# Substitutions in a minibinder against a PhoU domain-containing protein

The target is a PhoU domain-containing protein from the cyanobacterium Chroococcidiopsis, and the sequence used may be a single domain of it. The site is a largely helical surface with both nonpolar and polar side chains.

Target sequence: MPEVTVFTCLEQQVLKLQEQGIKIEQLGKRIQEHSDQLALEHGQLIEECGQVIQQKAEEVDIYLEIVVELTEEAQTNTEVAINLDEYHTELITFISRLQLEARIAFVQALVIFSQMMQRRIELVGKHL

Starting minibinder, 77 residues: SKKENEEDDAKLAADDKKMDARLKLFRALAAELFALVAADPNSKQGDKVYEQMEKLFKKIEKLEAKIDALVEKRARR

Predicted complex (target, then binder):
């Protein structure tokens, strides 16, 4: 029962990461609709960050499916049952690393956006 | 009219100042987050900083949209 609570929390975190990745990708695409060089360069990088976030979230989903499969197999396979704690520990380590990588990509996208916005403000201020 | 342009320019200048402050704070929080995560990938303080950054970004998005609308309005005159 404690393991179900941990995996339910991880599933909710994955859904949040997927939503953030889609939002960041859409932000990057929206920025690229502006035709200036600054927008195109920064928008492409932001879009790529959104794709990385989504890729990491999809990888977490794959590992969560493996957790379910191993847990079910352990009910009828003594060798799997004996090693289940070790398998779960390894899978949680991979999942945690992927989630950190996605969070870093999210922050990187927002830093790039902030740099673009700062330069855009400076250019507009020059001409006003 | 000249008065309308001056009022829009004043609003734009105020919003630009607000945006500059928010962008600087955002980059400071990012630097803090990177340092916390480098020291401990499971940092609880890192989680808090990350949440602050999410909230601040929503404010930055709203302000960006407001600034874009003002710039477009000014350009049409």
């Amino acid at each position: 029962m404690p393991e179900v609570t941990v995996f339910t929390c991880l599933e909710q975190q994955v859904l949040k990461l997927q939503e953030q990745g889609i939002k960041i990708e859409q932000l990057g695409k929206r920025i690229q609709e502006h035709s200036d060089q600054l927008a195109l360069e920064h928008g492409q990088l932001i879009e790529e960050c959104g794709q990385v976030i989504q890729q990491k979230a999809e990888e977490v989903d794959i590992y969560l499916e493996i957790v379910v499969e191993l847990t079910e197999e352990a009910q009828t396979n003594t060798e799997v049952a004996i090693n289940l704690d070790e398998y779960h520990t390894e899978l949680i380590t991979f999942i945690s690393r992927l989630q950190l990588e996605a969070r870093i990509a999210f922050v990187q996208a927002l830093v790039i956006f902030s740099q673009m916005m700062q330069r855009r403000i400076e250019l507009v201020g020059k001409h006003l | 009219s000249k008065k309308e342009n001056e009022e829009d320019d004043a609003k734009l200048a105020a919003d630009d100042k607000k945006m500059d402050a928010r962008l600087k704070l955002f980059r400071a929080l990012a630097a803090e987050l990177f340092a916390l995560v480098a020291a401990d990938p499971n940092s609880k303080q890192g989680d808090k900083v990350y949440e602050q950054m999410e909230k601040l970004f929503k404010k930055i998005e709203k302000l960006e949209a407001k600034i874009d609308a003002l710039v477009e309005k000014r350009a049409r005159r």

All structures and binding effects described here are computed predictions, and none has been measured. Each round makes a substitution in the template, meaning the best design so far, and compares the variant with it.

## D47N

Would the D47N variant outcompete the template for the target? Plausibly not; they are predicted to be evenly matched.

In the binder's second helix, Asp47 forms a salt bridge with target Arg103. Asparagine, similar in shape but uncharged, hydrogen-bonds to the same arginine, so a neutral polar partner appears sufficient. Binder Glu64 also loses its bridge to target Arg30, at no evident cost. The template keeps Asp47.

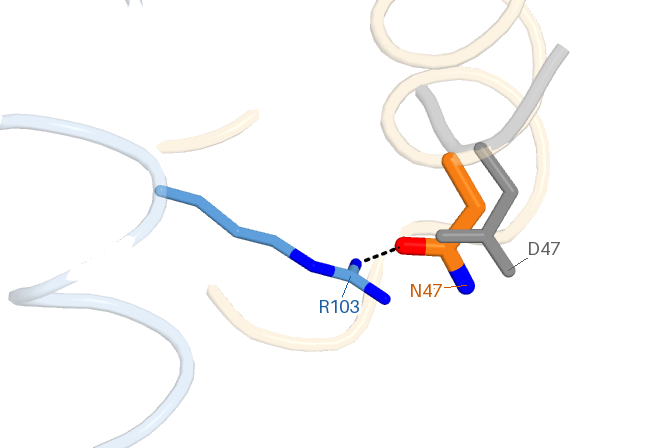
D47N beside target Arg103, with the old side chain in gray, the new one in orange and the target residue in blue. The close-ups each come from a single predicted structure, whose polar contacts are dashed; a bond that most other predictions lack is treated as absent in the text.

## P41L

Is P41L likely to strengthen binding? No, it is predicted to weaken it.

Pro41, in the loop between the binder's helices, only grazes target Leu100. The leucine variant cannot be placed reliably on the target, so contacts do not explain the loss. A bulkier side chain may disturb the turn. The proline stays.

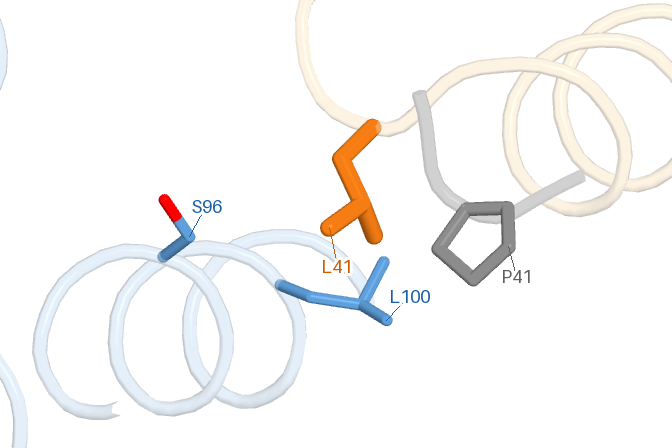
P41L with target Ser96 and Leu100.

## L33F

How would you characterise the effect of L33F on binding? It is very favourable: predicted binding improves greatly.

Leu33, in the binder's first helix, rests against target Val107. Phenylalanine keeps that contact and extends to target Arg103 and Ile104, while neighbouring binder Phe34 now meets target Gln108. The broad ring probably covers nonpolar surface that leucine leaves open. L33F joins the template.

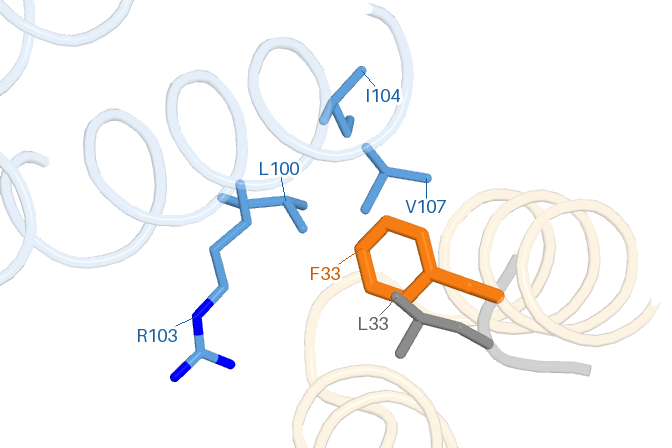
L33F among target Leu100, Arg103, Ile104 and Val107.

## M53K

Does M53K weaken or strengthen binding? It weakens predicted binding severely.

Met53, in the binder's second helix, lies against target Val107. With lysine, the binder shifts and this position meets target Leu100 instead. New contacts form elsewhere, but binder Asp47 loses its bridge to target Arg103, and binder Tyr50 parts from target Gln20 and Arg103. The cost of burying a charge in a hydrophobic patch probably drives the rearrangement. Met53 is retained.

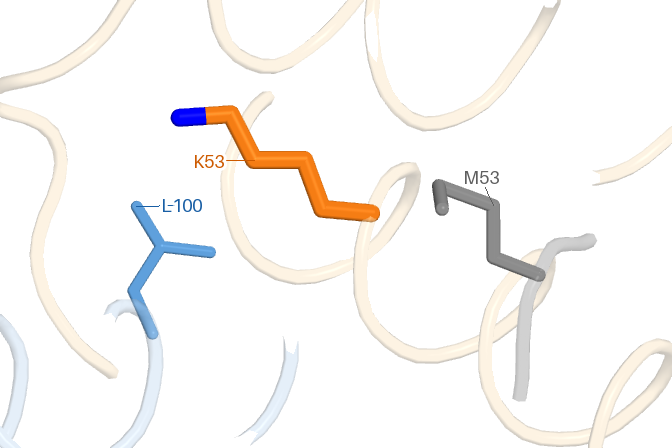
M53K near target Leu100, with the old binder laid onto the new pose.

## D9F

Does D9F confer improved recognition of the target? No; modelled recognition is essentially unaffected.

Asp9, early in the binder's first helix, has no consistent partner in this template. Phenylalanine reaches target Leu128, but a contact at the rim of the site may be too exposed to add much. The substitution is not carried forward.

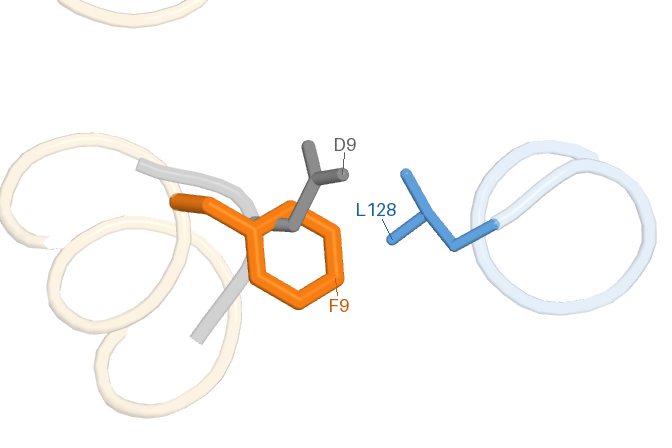
D9F next to target Leu128.

## D68G

Would the D68G variant outcompete the template? No, it is expected to lose.

Asp68, in the binder's second helix, pairs with target Arg120, whereas glycine makes no lasting contact. The bridges from binder Glu61 and Glu64 to target Lys23 and Arg30 also vanish, as does binder Arg27's hydrogen bond to the backbone of target Ser114. Both the missing charge and glycine's tendency to loosen helices could contribute. Asp68 stays.

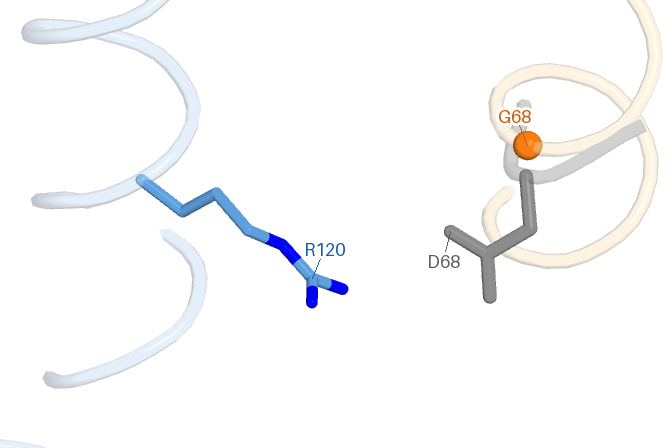
D68G opposite target Arg120.

## E54R

Is E54R likely to strengthen binding? No, the prediction is weaker binding.

Glu54, in the binder's second helix, forms a salt bridge with target Lys16 and a hydrogen bond with target Gln20. Arginine gives these up and leans on target Phe106. That contact apparently cannot replace the polar pairing, and the lysine may repel the new positive charge. The template is unchanged.

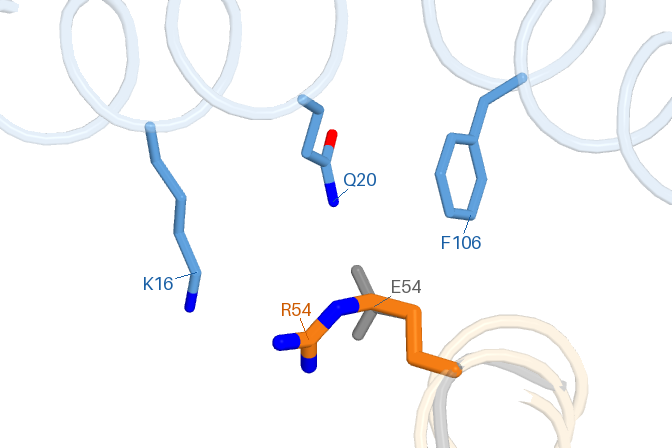
E54R with target Lys16, Gln20 and Phe106.

## E54Y

What is the effect of E54Y on binding? It is unfavourable: computed binding suffers.

Tyrosine lies against target Gln20 and Phe106 but lacks the glutamate's salt bridge and hydrogen bond. Binder Glu51 takes over the bridge to target Lys16, and packing increases further along the helix, yet the variant still falls behind. Since arginine also does worse, losing glutamate's polar interactions is the likely common cause. Glu54 remains.

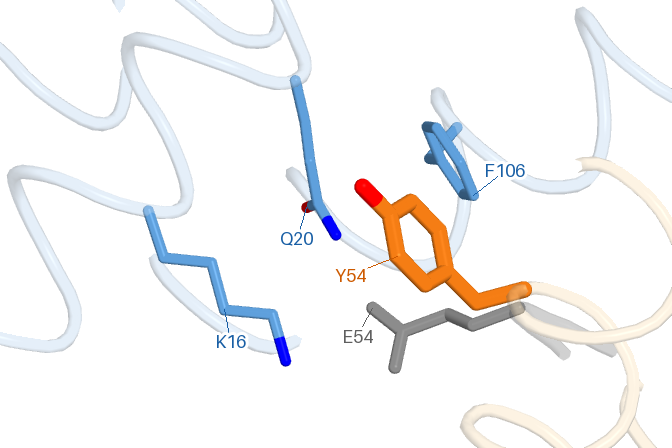
E54Y with target Lys16, Gln20 and Phe106.

## F34S

Does F34S weaken or strengthen binding? It is predicted to weaken it.

Phe34, in the binder's first helix, covers target Val107 and Gln108. Small, polar serine holds neither. A new hydrogen bond from binder Arg27 to target Ser114 seems insufficient to repay the lost packing, and the template keeps Phe34.

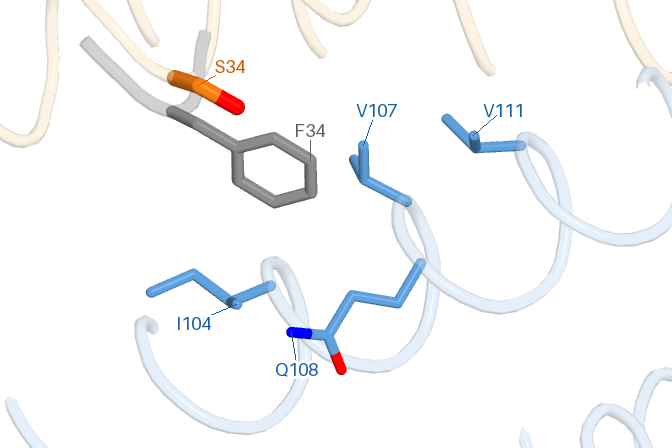
F34S facing target Ile104, Val107, Gln108 and Val111.

## Y50G

Does Y50G confer improved recognition? No, predicted recognition becomes far worse.

From the binder's second helix, Tyr50 hydrogen-bonds to target Gln20 and nestles against target Arg103, Phe106 and Val107. Glycine does none of this. Despite some new packing elsewhere, other polar links break, including binder Asp20 to target Gln118 and binder Glu54 to target Lys16. The tyrosine probably anchors the wider interface, and it is retained.

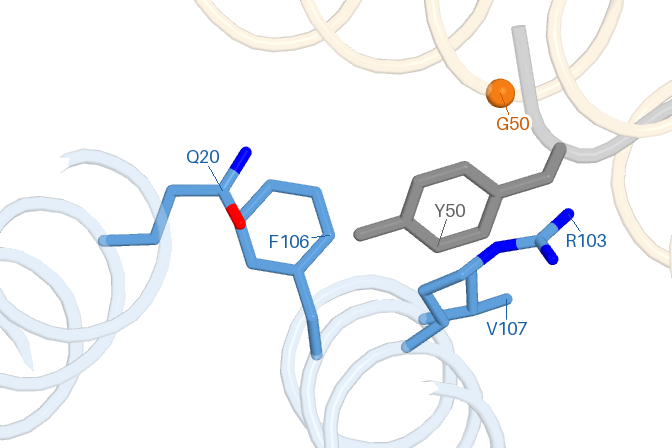
Y50G among target Gln20, Arg103, Phe106 and Val107.

## E64N

Would the E64N variant outcompete the template? No, by prediction it would lose.

In this template, Glu64 of the binder's second helix bridges target Arg30 and Arg120 and touches target Met117. The shorter, neutral asparagine keeps only the methionine contact, suggesting that charge and reach matter between these arginines. Glu64 stays.

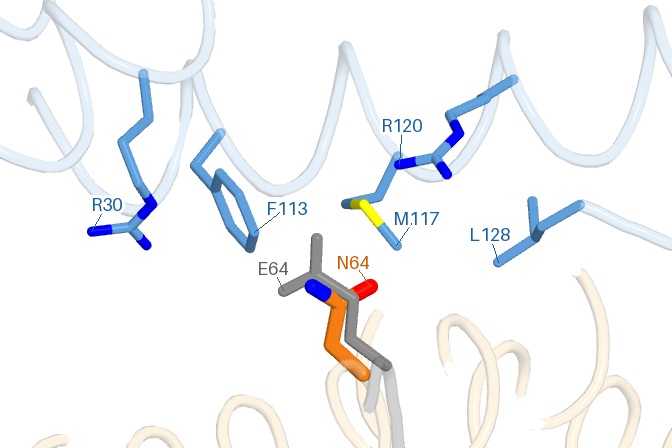
E64N with target Arg30, Phe113, Met117, Arg120 and Leu128.

## P41A

Is P41A likely to strengthen binding? No, it is predicted to be neutral.

Alanine, like proline, just brushes target Leu100. The binder's loop therefore seems not to need proline's rigidity, and the earlier loss more likely reflects leucine's size or shape. With nothing gained, Pro41 remains.

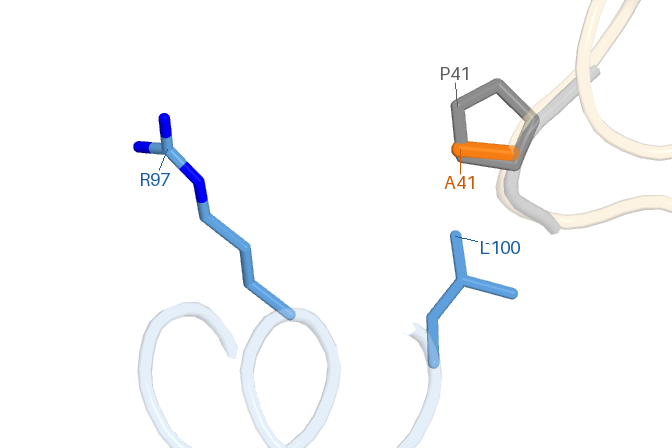
P41A near target Arg97 and Leu100.

## D16I

How would you characterise the effect of D16I? It is favourable: modelled binding improves.

Asp16, in the binder's first helix, sets a charged group against nonpolar target Ile121. Isoleucine contacts both Ile121 and target Val124, plausibly a better chemical match. Nearby, binder Asp9, Met19 and Val71 gain contacts with target Leu128, Met117 and Val124, respectively. D16I joins L33F in the template.

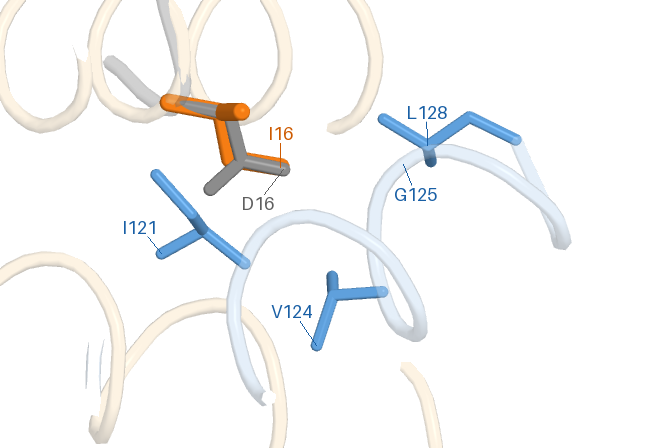
D16I facing target Ile121, Val124, Gly125 and Leu128.

## I67W

Does I67W weaken or strengthen binding? It weakens computed binding.

Ile67, in the binder's second helix, scarcely reaches target Arg120 and Ile121. Tryptophan presses against both, as well as target Met117 and Val124, while binder Glu61 loses its bridge to target Lys23. The contacts do not clearly explain the result, though the large ring may crowd the interface. Ile67 is kept.

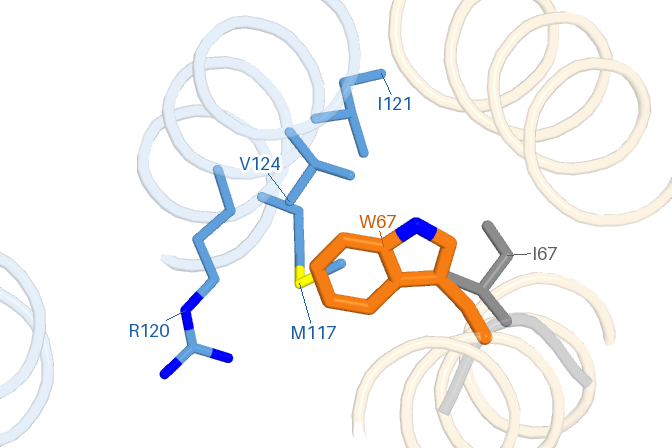
I67W among target Met117, Arg120, Ile121 and Val124.

## R74K

Does R74K confer improved recognition? No; recognition is predicted to stay about the same.

Near the end of the binder's second helix, Arg74 hydrogen-bonds to the backbone of target His127 and rests on target Leu128. Lysine merely skims Leu128, so these peripheral contacts appear to contribute little. The template keeps Arg74.

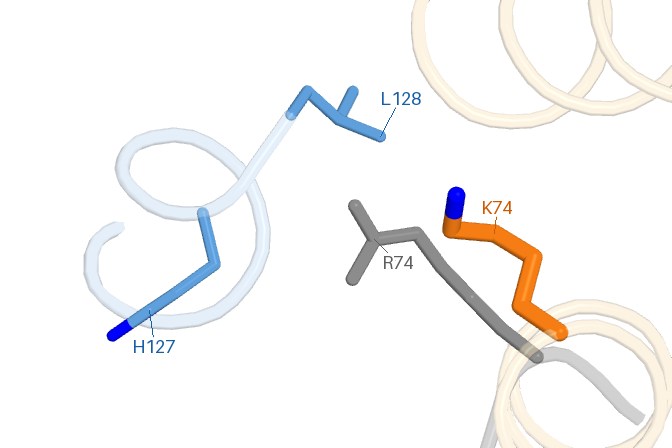
R74K beside target His127 and Leu128.

## L23K

Would the L23K variant outcompete the template? No, it is expected to lose by a wide margin.

Leu23, in the binder's first helix, fits against target Ser114, Met117 and Gln118. Lysine retains only the serine contact. Binder Asp20 also loses its hydrogen bond to target Gln118, and binder Glu64 leaves target Met117. A charge is probably costly in this sheltered position. Leu23 stays.

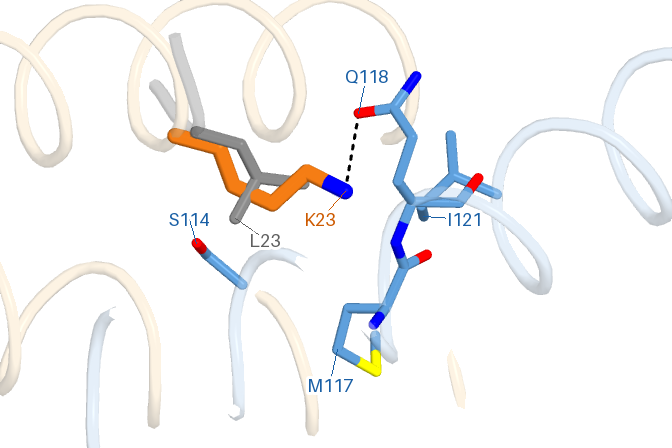
L23K with target Ser114, Met117, Gln118 and Ile121.

## The final design

The best design is L33F+D16I, which is predicted to bind far better than the starting design and has a confidently modelled interface.

Final sequence: SKKENEEDDAKLAADIKKMDARLKLFRALAAEFFALVAADPNSKQGDKVYEQMEKLFKKIEKLEAKIDALVEKRARR

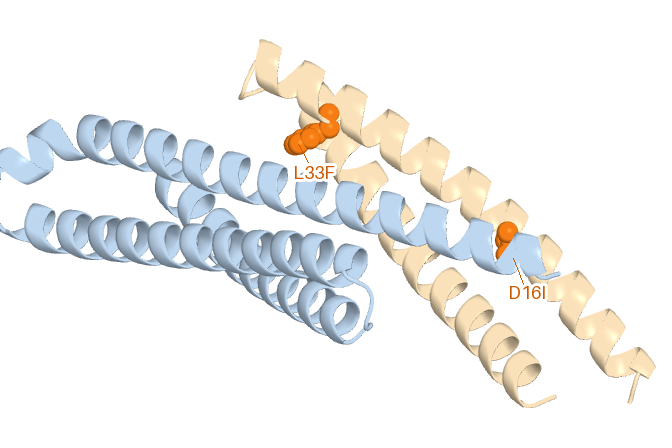
The whole final complex, with the target in pale blue, the binder in pale orange and the L33F+D16I side chains as orange spheres.

## What this target wants from a binder

The predictions favour hydrophobic cover along the target helix from Leu100 to Val124. Around target Val107, that means aromatic rings at binder positions 33, 34 and 50 and a nonpolar side chain such as methionine at 53. Further along, binder Leu23 suits target Met117, and binder Ile16 suits target Ile121 and Val124.

Beside this strip, the predictions favour acidic side chains facing the target's positive charges: binder Glu54 for target Lys16, binder Glu64 for target Arg30 and Arg120, and binder Asp68 for target Arg120. The binder has more latitude elsewhere, tolerating asparagine at 47, phenylalanine at 9, alanine at 41 and lysine at 74.

The largest predicted penalties come from placing lysine at binder position 23 or 53 and from removing the Tyr50 side chain. The predictions also argue against shrinking binder Phe34 to serine, giving up the acids at 54, 64 and 68, and adding bulk with leucine at 41 or tryptophan at 67.